Biochemist: The target is PatB (MalY), a class I and II aminotransferase from environmental samples, possibly just one domain of it.

Its sequence is: MTISLLKIPIDSTKEIKEIRKTVFHDELNIPESCLFDEYDVTCDQFLIKNDEITVGALRLRKENNAIKLERMAILSKFRKMSYGIKAIDEIKKYCIIENESKIFLDSIYNIRDFYKKCGFGEIGTIFERVGLPHIRMELEL

The starting minibinder, 72 residues long, is: MKKTKEFKEFYKSLNKVSKEILEENFEDFEEYMEKFEKEKGRKPTVKELKGLFILLVMKKRKVKFVGDLLKN

The two are predicted to dock like this:
Amino acid sequence: MTISLLKIPIDSTKEIKEIRKTVFHDELNIPESCLFDEYDVTCDQFLIKNDEITVGALRLRKENNAIKLERMAILSKFRKMSYGIKAIDEIKKYCIIENESKIFLDSIYNIRDFYKKCGFGEIGTIFERVGLPHIRMELEL
Amino acid sequence: MKKTKEFKEFYKSLNKVSKEILEENFEDFEEYMEKFEKEKGRKPTVKELKGLFILLVMKKRKVKFVGDLLKN
Repeated sequence: MTISLLKIPIDSTKEIKEIRKTVFHDELNIPESCLFDEYDVTCDQFLIKNDEITVGALRLRKENNAIKLERMAILSKFRKMSYGIKAIDEIKKYCIIENESKIFLDSIYNIRDFYKKCGFGEIGTIFERVGLPHIRMELEL
Repeated sequence: MKKTKEFKEFYKSLNKVSKEILEENFEDFEEYMEKFEKEKGRKPTVKELKGLFILLVMKKRKVKFVGDLLKN
């Protein structure tokens, strides 16, 4: 088992779009209009691979001197296998190679402990999006 | 369980997969709604029902990260 990130060219993102629809829209009932935005044409998008098998997707967006982790999804049959943790480890390696010193994300508050296990810390105060509390989280490299 | 206008609207808004998940886990969802009512002193709105559903799916299907997808 080898978890890796496969960078996908902006004109070849069909599989990424299908993964986001499956997880965020089909399972979570998030509107399709929310799944994609203007950053999909400018930011690095990745498949999460276990050897040749696609297990998920994510997006990395550069902001100032930091990398924002966005749109991370693991397909349902690959959950409970620590692939999310391993994908974050691969993101840390990617960021070090790219000379970025910080990763950040906005977590739903109820699952912040997952990111704490990955080394993220809470920053600022709780804020609300669509009736759910959220917290910004950061990891220094 | 009483079917409110808000619950009927929320349920109608669910796609096929989401309805299946809700139906498979309806007892847990009822507990979430009851806890909401006890804590807030009122029934949840459609928006709040959608949030409770997201929490249900995250717990039952172990979904890890969604925060950046919800509109600001």

What is the site like?

Structural biologist: It includes the target's stretch from V23 to I30, charged residues such as E70, R71 and R79, and hydrophobic ones such as I108, F114, V130 and L132. All structures and outcomes here are computed, not measured.

Biochemist: Each step mutates the incumbent, the best binder so far. What does D68H do?

Structural biologist: This loop aspartate lies against target E70 and forms a salt bridge with target R71. The mutant scores below the start. Histidine only grazes those residues, so the lost charge pair probably matters.

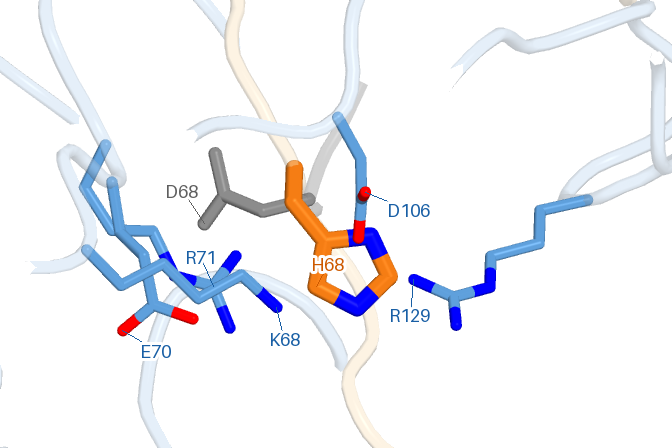
D68H near target E70 and R71, with the old side chain gray, the new one orange and target residues blue. Here and below, any dashes link polar atoms that lie close in one sampled model; the text follows the consensus of the predictions, so the two can differ.

Biochemist: And R61E?

Structural biologist: Binder R61, in helix 3, forms a salt bridge with target E27, while its backbone hydrogen-bonds to target R79 despite their like charges. The modelled interface deteriorates. Glutamate pairs with R79 instead, which apparently cannot replace the hold on E27.

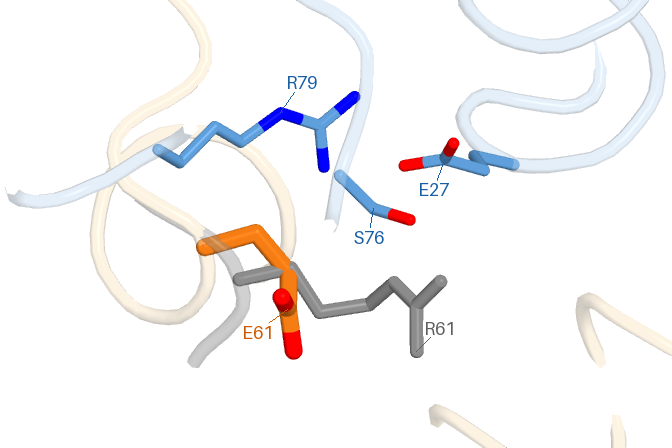
R61E with target E27, S76 and R79.

Biochemist: What about V17I?

Structural biologist: The valine, in helix 2, rests against target D26. V17I scores above the start and becomes the incumbent. Isoleucine meets the same residue; slightly more surface or its greater helix propensity may explain the gain.

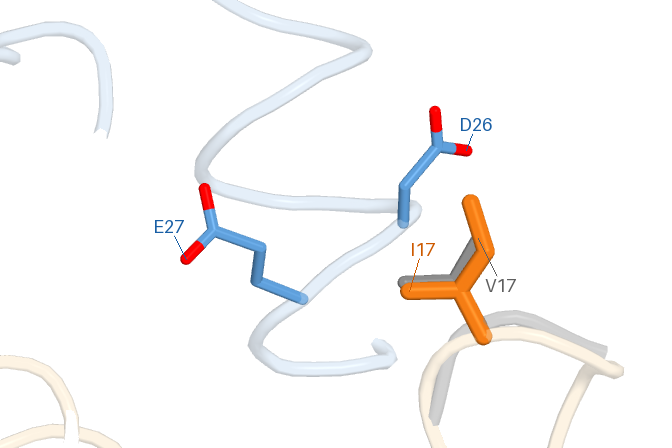
V17I beside target D26 and E27.

Biochemist: How does R61G fare?

Structural biologist: It removes the arginine touching target E27 and R79, and scores far below the incumbent. Glycine hardly reaches R79, loses the salt bridge and may also loosen the helix.

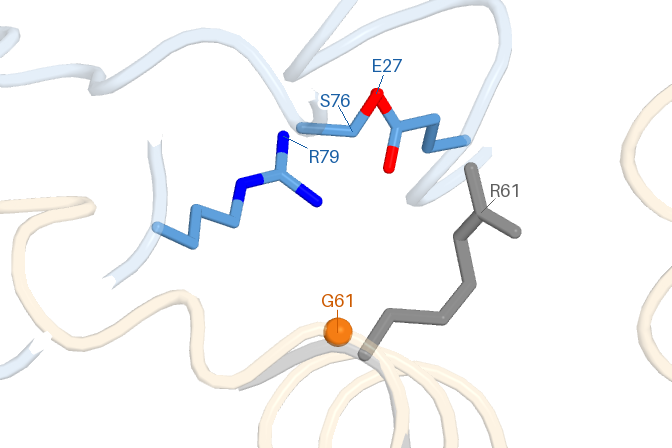
R61G with target E27, S76 and R79.

Biochemist: And L70M?

Structural biologist: This loop leucine nestles among target I30, I108, V130 and H134. The mutant underperforms in silico. Methionine keeps only V130 of these and adds target C34, suggesting that an unbranched chain fills the patch less well.

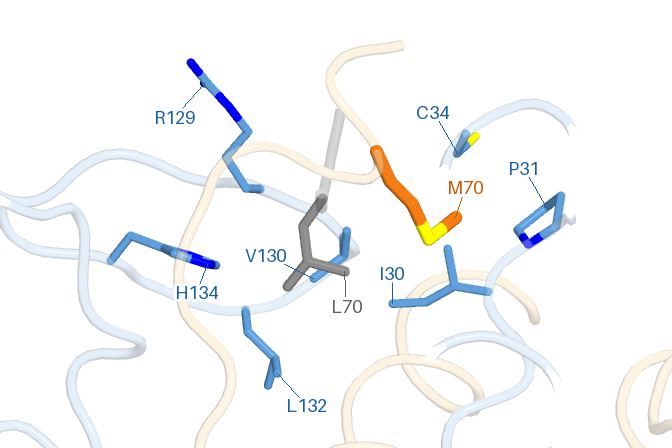
L70M among target I30, C34, V130 and H134.

Biochemist: What happens with F7Y?

Structural biologist: Binder F7, in helix 1, has no lasting contact with the target. The mutant scores about level, so the incumbent stays. Tyrosine also remains away from the interface, which probably explains it.

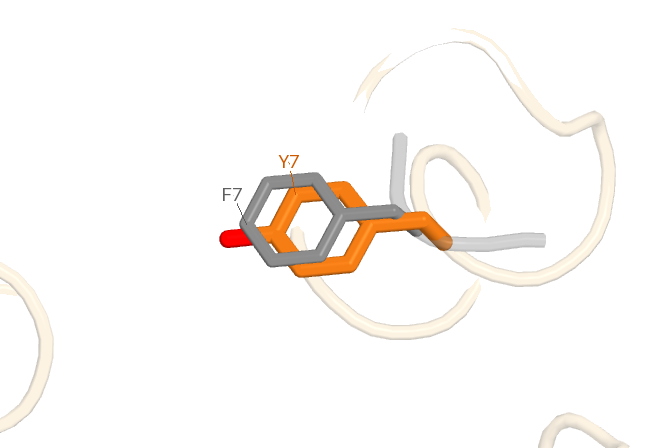
F7Y, with no target residue close enough to draw.

Biochemist: And R61I?

Structural biologist: The arginine paired with target E27 gives way to a branched hydrophobic residue. The result scores far below the incumbent. The prediction cannot place this binder reliably, so blaming the missing salt bridge is only an inference.

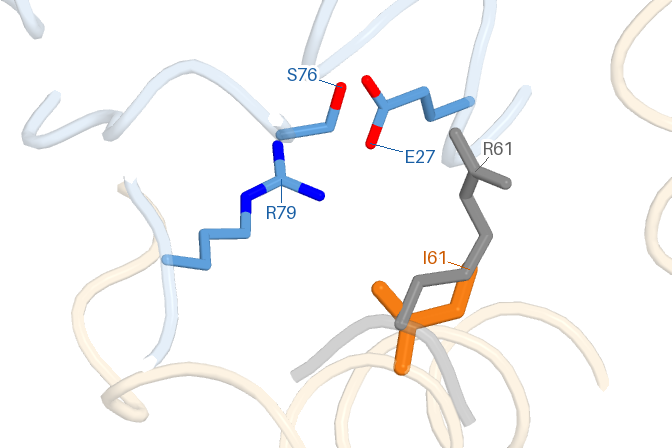
R61I with target E27, S76 and R79.

Biochemist: What does I21K do?

Structural biologist: This helix 2 isoleucine leans on target E27. The modelled interface deteriorates sharply. Lysine merely brushes target D26 and E27, and binder N15, I17 and S18 lose contacts with D26. Close packing seems more useful here than a complementary charge.

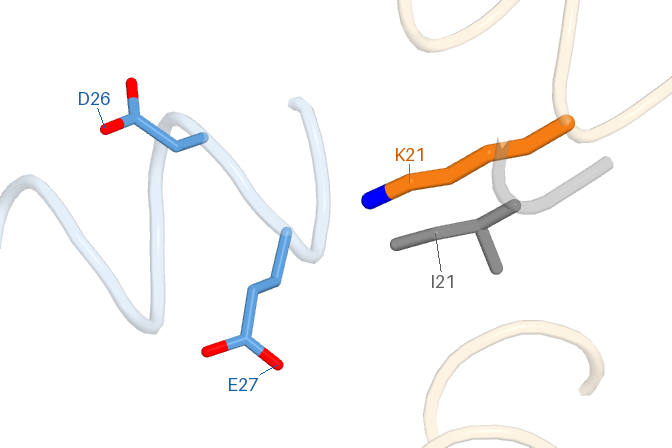
I21K beside target D26 and E27.

Biochemist: And N15Y together with I21L?

Structural biologist: Binder N15, in a loop, hydrogen-bonds to target N29 and the backbone of target H25, while binder I21 touches target E27. The pair underperforms heavily in silico. Tyrosine lies against H25 and N29 but keeps only its backbone hydrogen bond, and leucine finds no steady partner. Either mutation could be responsible.

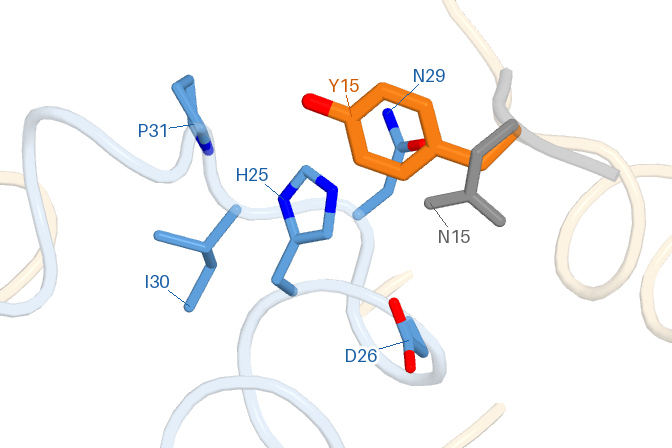
N15Y near target H25, D26 and N29.

Biochemist: What about D68L?

Structural biologist: It replaces the aspartate paired with target R71, and scores far below the incumbent. Leucine only skims target R129; a greasy side chain probably suits these charged surroundings poorly.

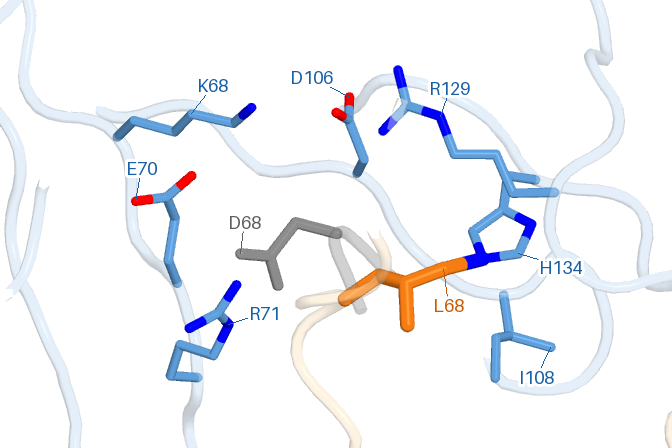
D68L among target K68, E70, R71 and R129.

Biochemist: And R61Y?

Structural biologist: The arginine engages target E27 through its side chain and target R79 through its backbone. The modelled interface deteriorates greatly. Tyrosine retains just the backbone bond, so bulk appears to be no substitute for positive charge.

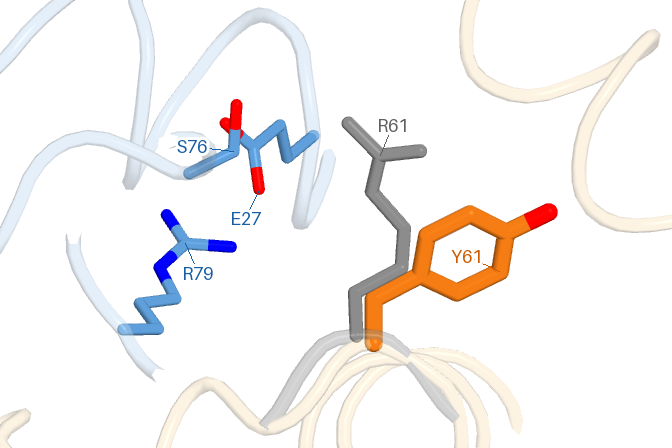
R61Y with target E27, S76 and R79.

Biochemist: How does K64F do?

Structural biologist: This loop lysine lies along target M81 and F114. The modelled interface is essentially as good as before, and the incumbent stands. Phenylalanine touches target I111 and F114, plausibly an even trade of nonpolar contacts.

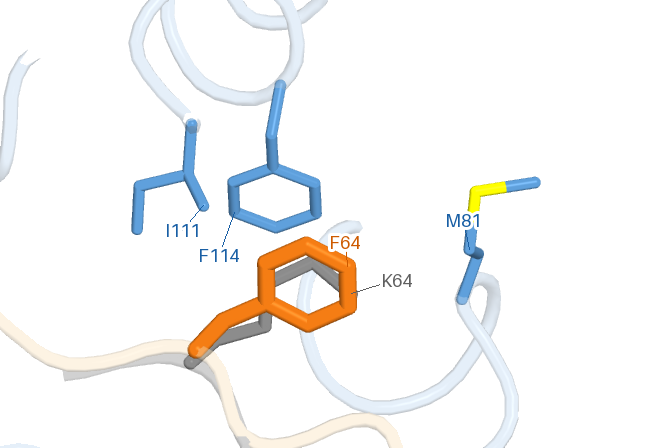
K64F near target M81, I111 and F114.

Biochemist: And S18N?

Structural biologist: This helix 2 serine hydrogen-bonds to the target backbone at D26 and E27. The mutant scores far below the incumbent. Asparagine still bonds to D26 but not E27, and binder N15 loses hydrogen bonds too. The larger side chain may push the network apart.

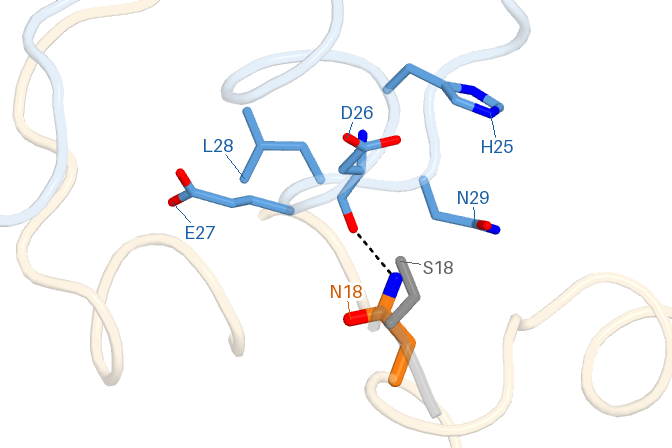
S18N along target H25 to N29.

Biochemist: What about V63I with L69N?

Structural biologist: Both are loop positions. Binder V63 only grazes the target, whereas binder L69 sits among target F24, I30, L35 and R71. The pair underperforms in silico. Isoleucine settles against target L28 and R79, and asparagine hydrogen-bonds to R71 but leaves the hydrophobic cluster. That departure is a plausible cause, though neither mutation is isolated.

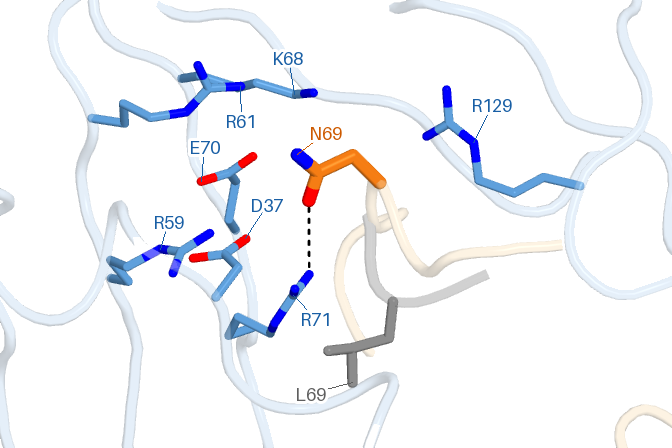
L69N near target R59, E70 and R71, with the old binder laid onto the new pose.

Biochemist: And G51P?

Structural biologist: This helix 3 glycine scarcely reaches target V130 and L132. The modelled interface improves, and G51P joins V17I in the incumbent. Proline presses against target G131 and L132. It often disrupts helices, but here its ring seems to fill a gap.

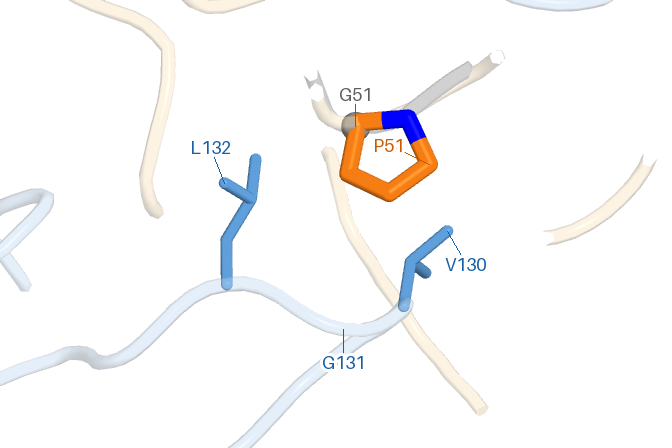
G51P beside target V130, G131 and L132.

Biochemist: What does N15V do?

Structural biologist: It removes the asparagine bonded to target H25 and N29, and underperforms severely in silico. No dependable placement emerges, so there are no new contacts to read. Valine's inability to form side-chain hydrogen bonds is a likely reason.

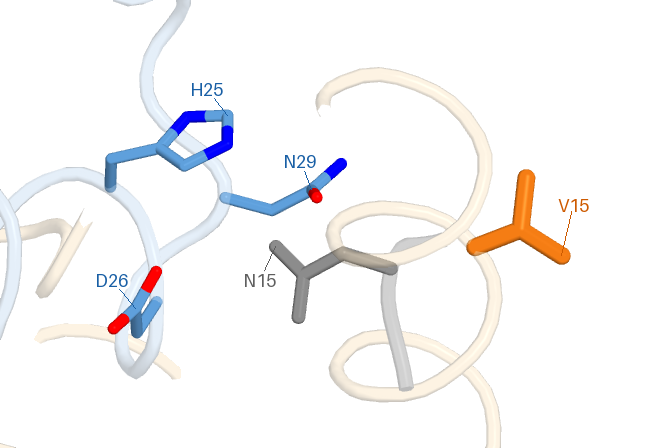
N15V laid onto the earlier design's pose, near target H25, D26 and N29.

Biochemist: And D68A?

Structural biologist: The aspartate still touches target E70 and pairs with target R71. The mutant scores below the incumbent. Alanine hardly meets either, suggesting that relief from repulsion by E70 does not repay the lost salt bridge.

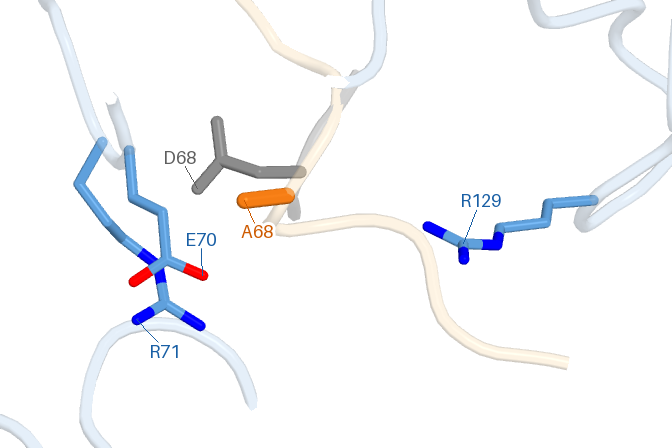
D68A with target E70, R71 and R129.

Biochemist: How about F53Y with K62H?

Structural biologist: Binder F53, in helix 3, covers target L28 and N29, while binder K62, in the loop, touches target K80. The pair outperforms the incumbent in silico, and both are carried forward. Tyrosine keeps the ring's contacts and hydrogen-bonds to the backbone of target E27; histidine meets target R79 and K80. The new bond could help, as could less positive charge beside basic residues, but this step cannot separate them.

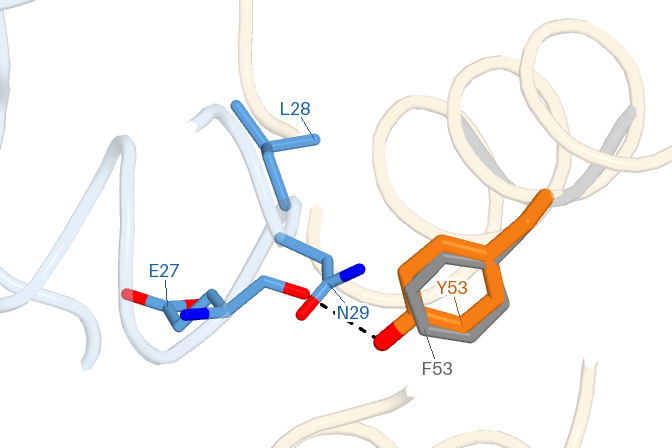
F53Y beside target E27, L28 and N29.

Biochemist: And K64L with L70F?

Structural biologist: Binder K64 now touches target I111 and F114, with a backbone bond to Y115; binder L70 touches target I30 and V130. The pair scores about level and is not kept. Leucine retains only F114, while phenylalanine adds target L132 and H134. Binder D68 also loses its bridge to target R71, so gains and losses may cancel.

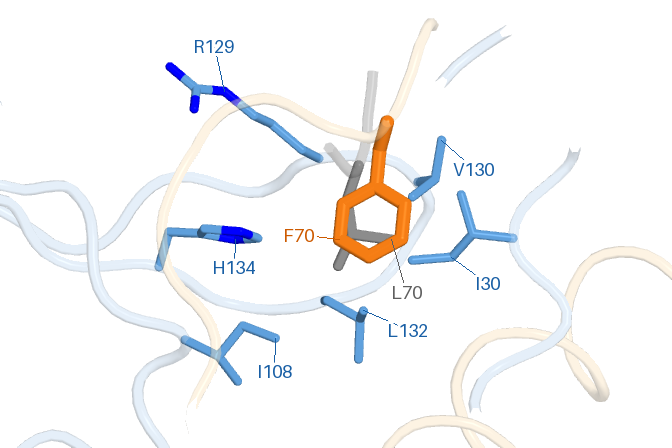
L70F among target I30, V130, L132 and H134.

Biochemist: Which design is best overall?

Structural biologist: The one carrying V17I, G51P, F53Y and K62H. It scores far above the start, and its interface is predicted with confidence.

Its sequence is: MKKTKEFKEFYKSLNKISKEILEENFEDFEEYMEKFEKEKGRKPTVKELKPLYILLVMKKRHVKFVGDLLKN

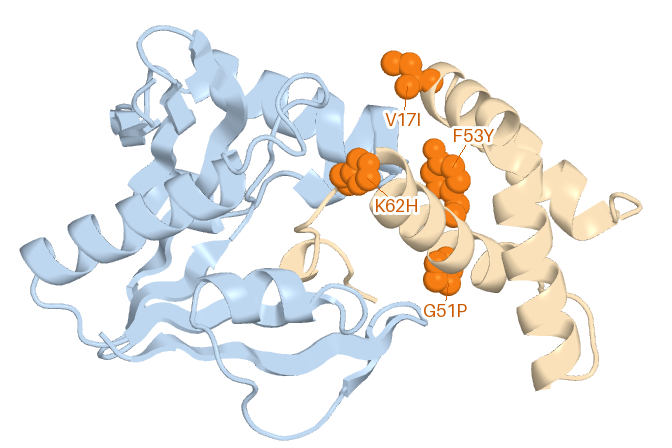
The whole final complex, with the target pale blue, the binder pale orange and the side chains that differ from the start as orange spheres.

Biochemist: So what does this target want from a binder?

Structural biologist: The predictions favor a close polar fit along target H25 to N29: asparagine at binder position 15 and serine at 18 for hydrogen bonds, with isoleucines at 17 and 21 for packing. They favor arginine at binder 61 facing target E27, and aspartate at binder 68 facing target R71 and, in the best design, R59. Every replacement tried at those two positions scores lower.

Nonpolar contact comes from binder I54, L55, V57 and M58 against target L28, I108, I111 and L132, and from binder L69 and L70 around target I30. Proline is favored at binder 51, as are tyrosine at 53 and histidine at 62 when taken together. Binder positions 7 and 64 tolerate the changes tried.

The predictions argue against removing either charge pair, putting valine at binder 15, enlarging 18 to asparagine, using methionine at 70, or placing lysine at 21 merely because the nearby target surface is acidic.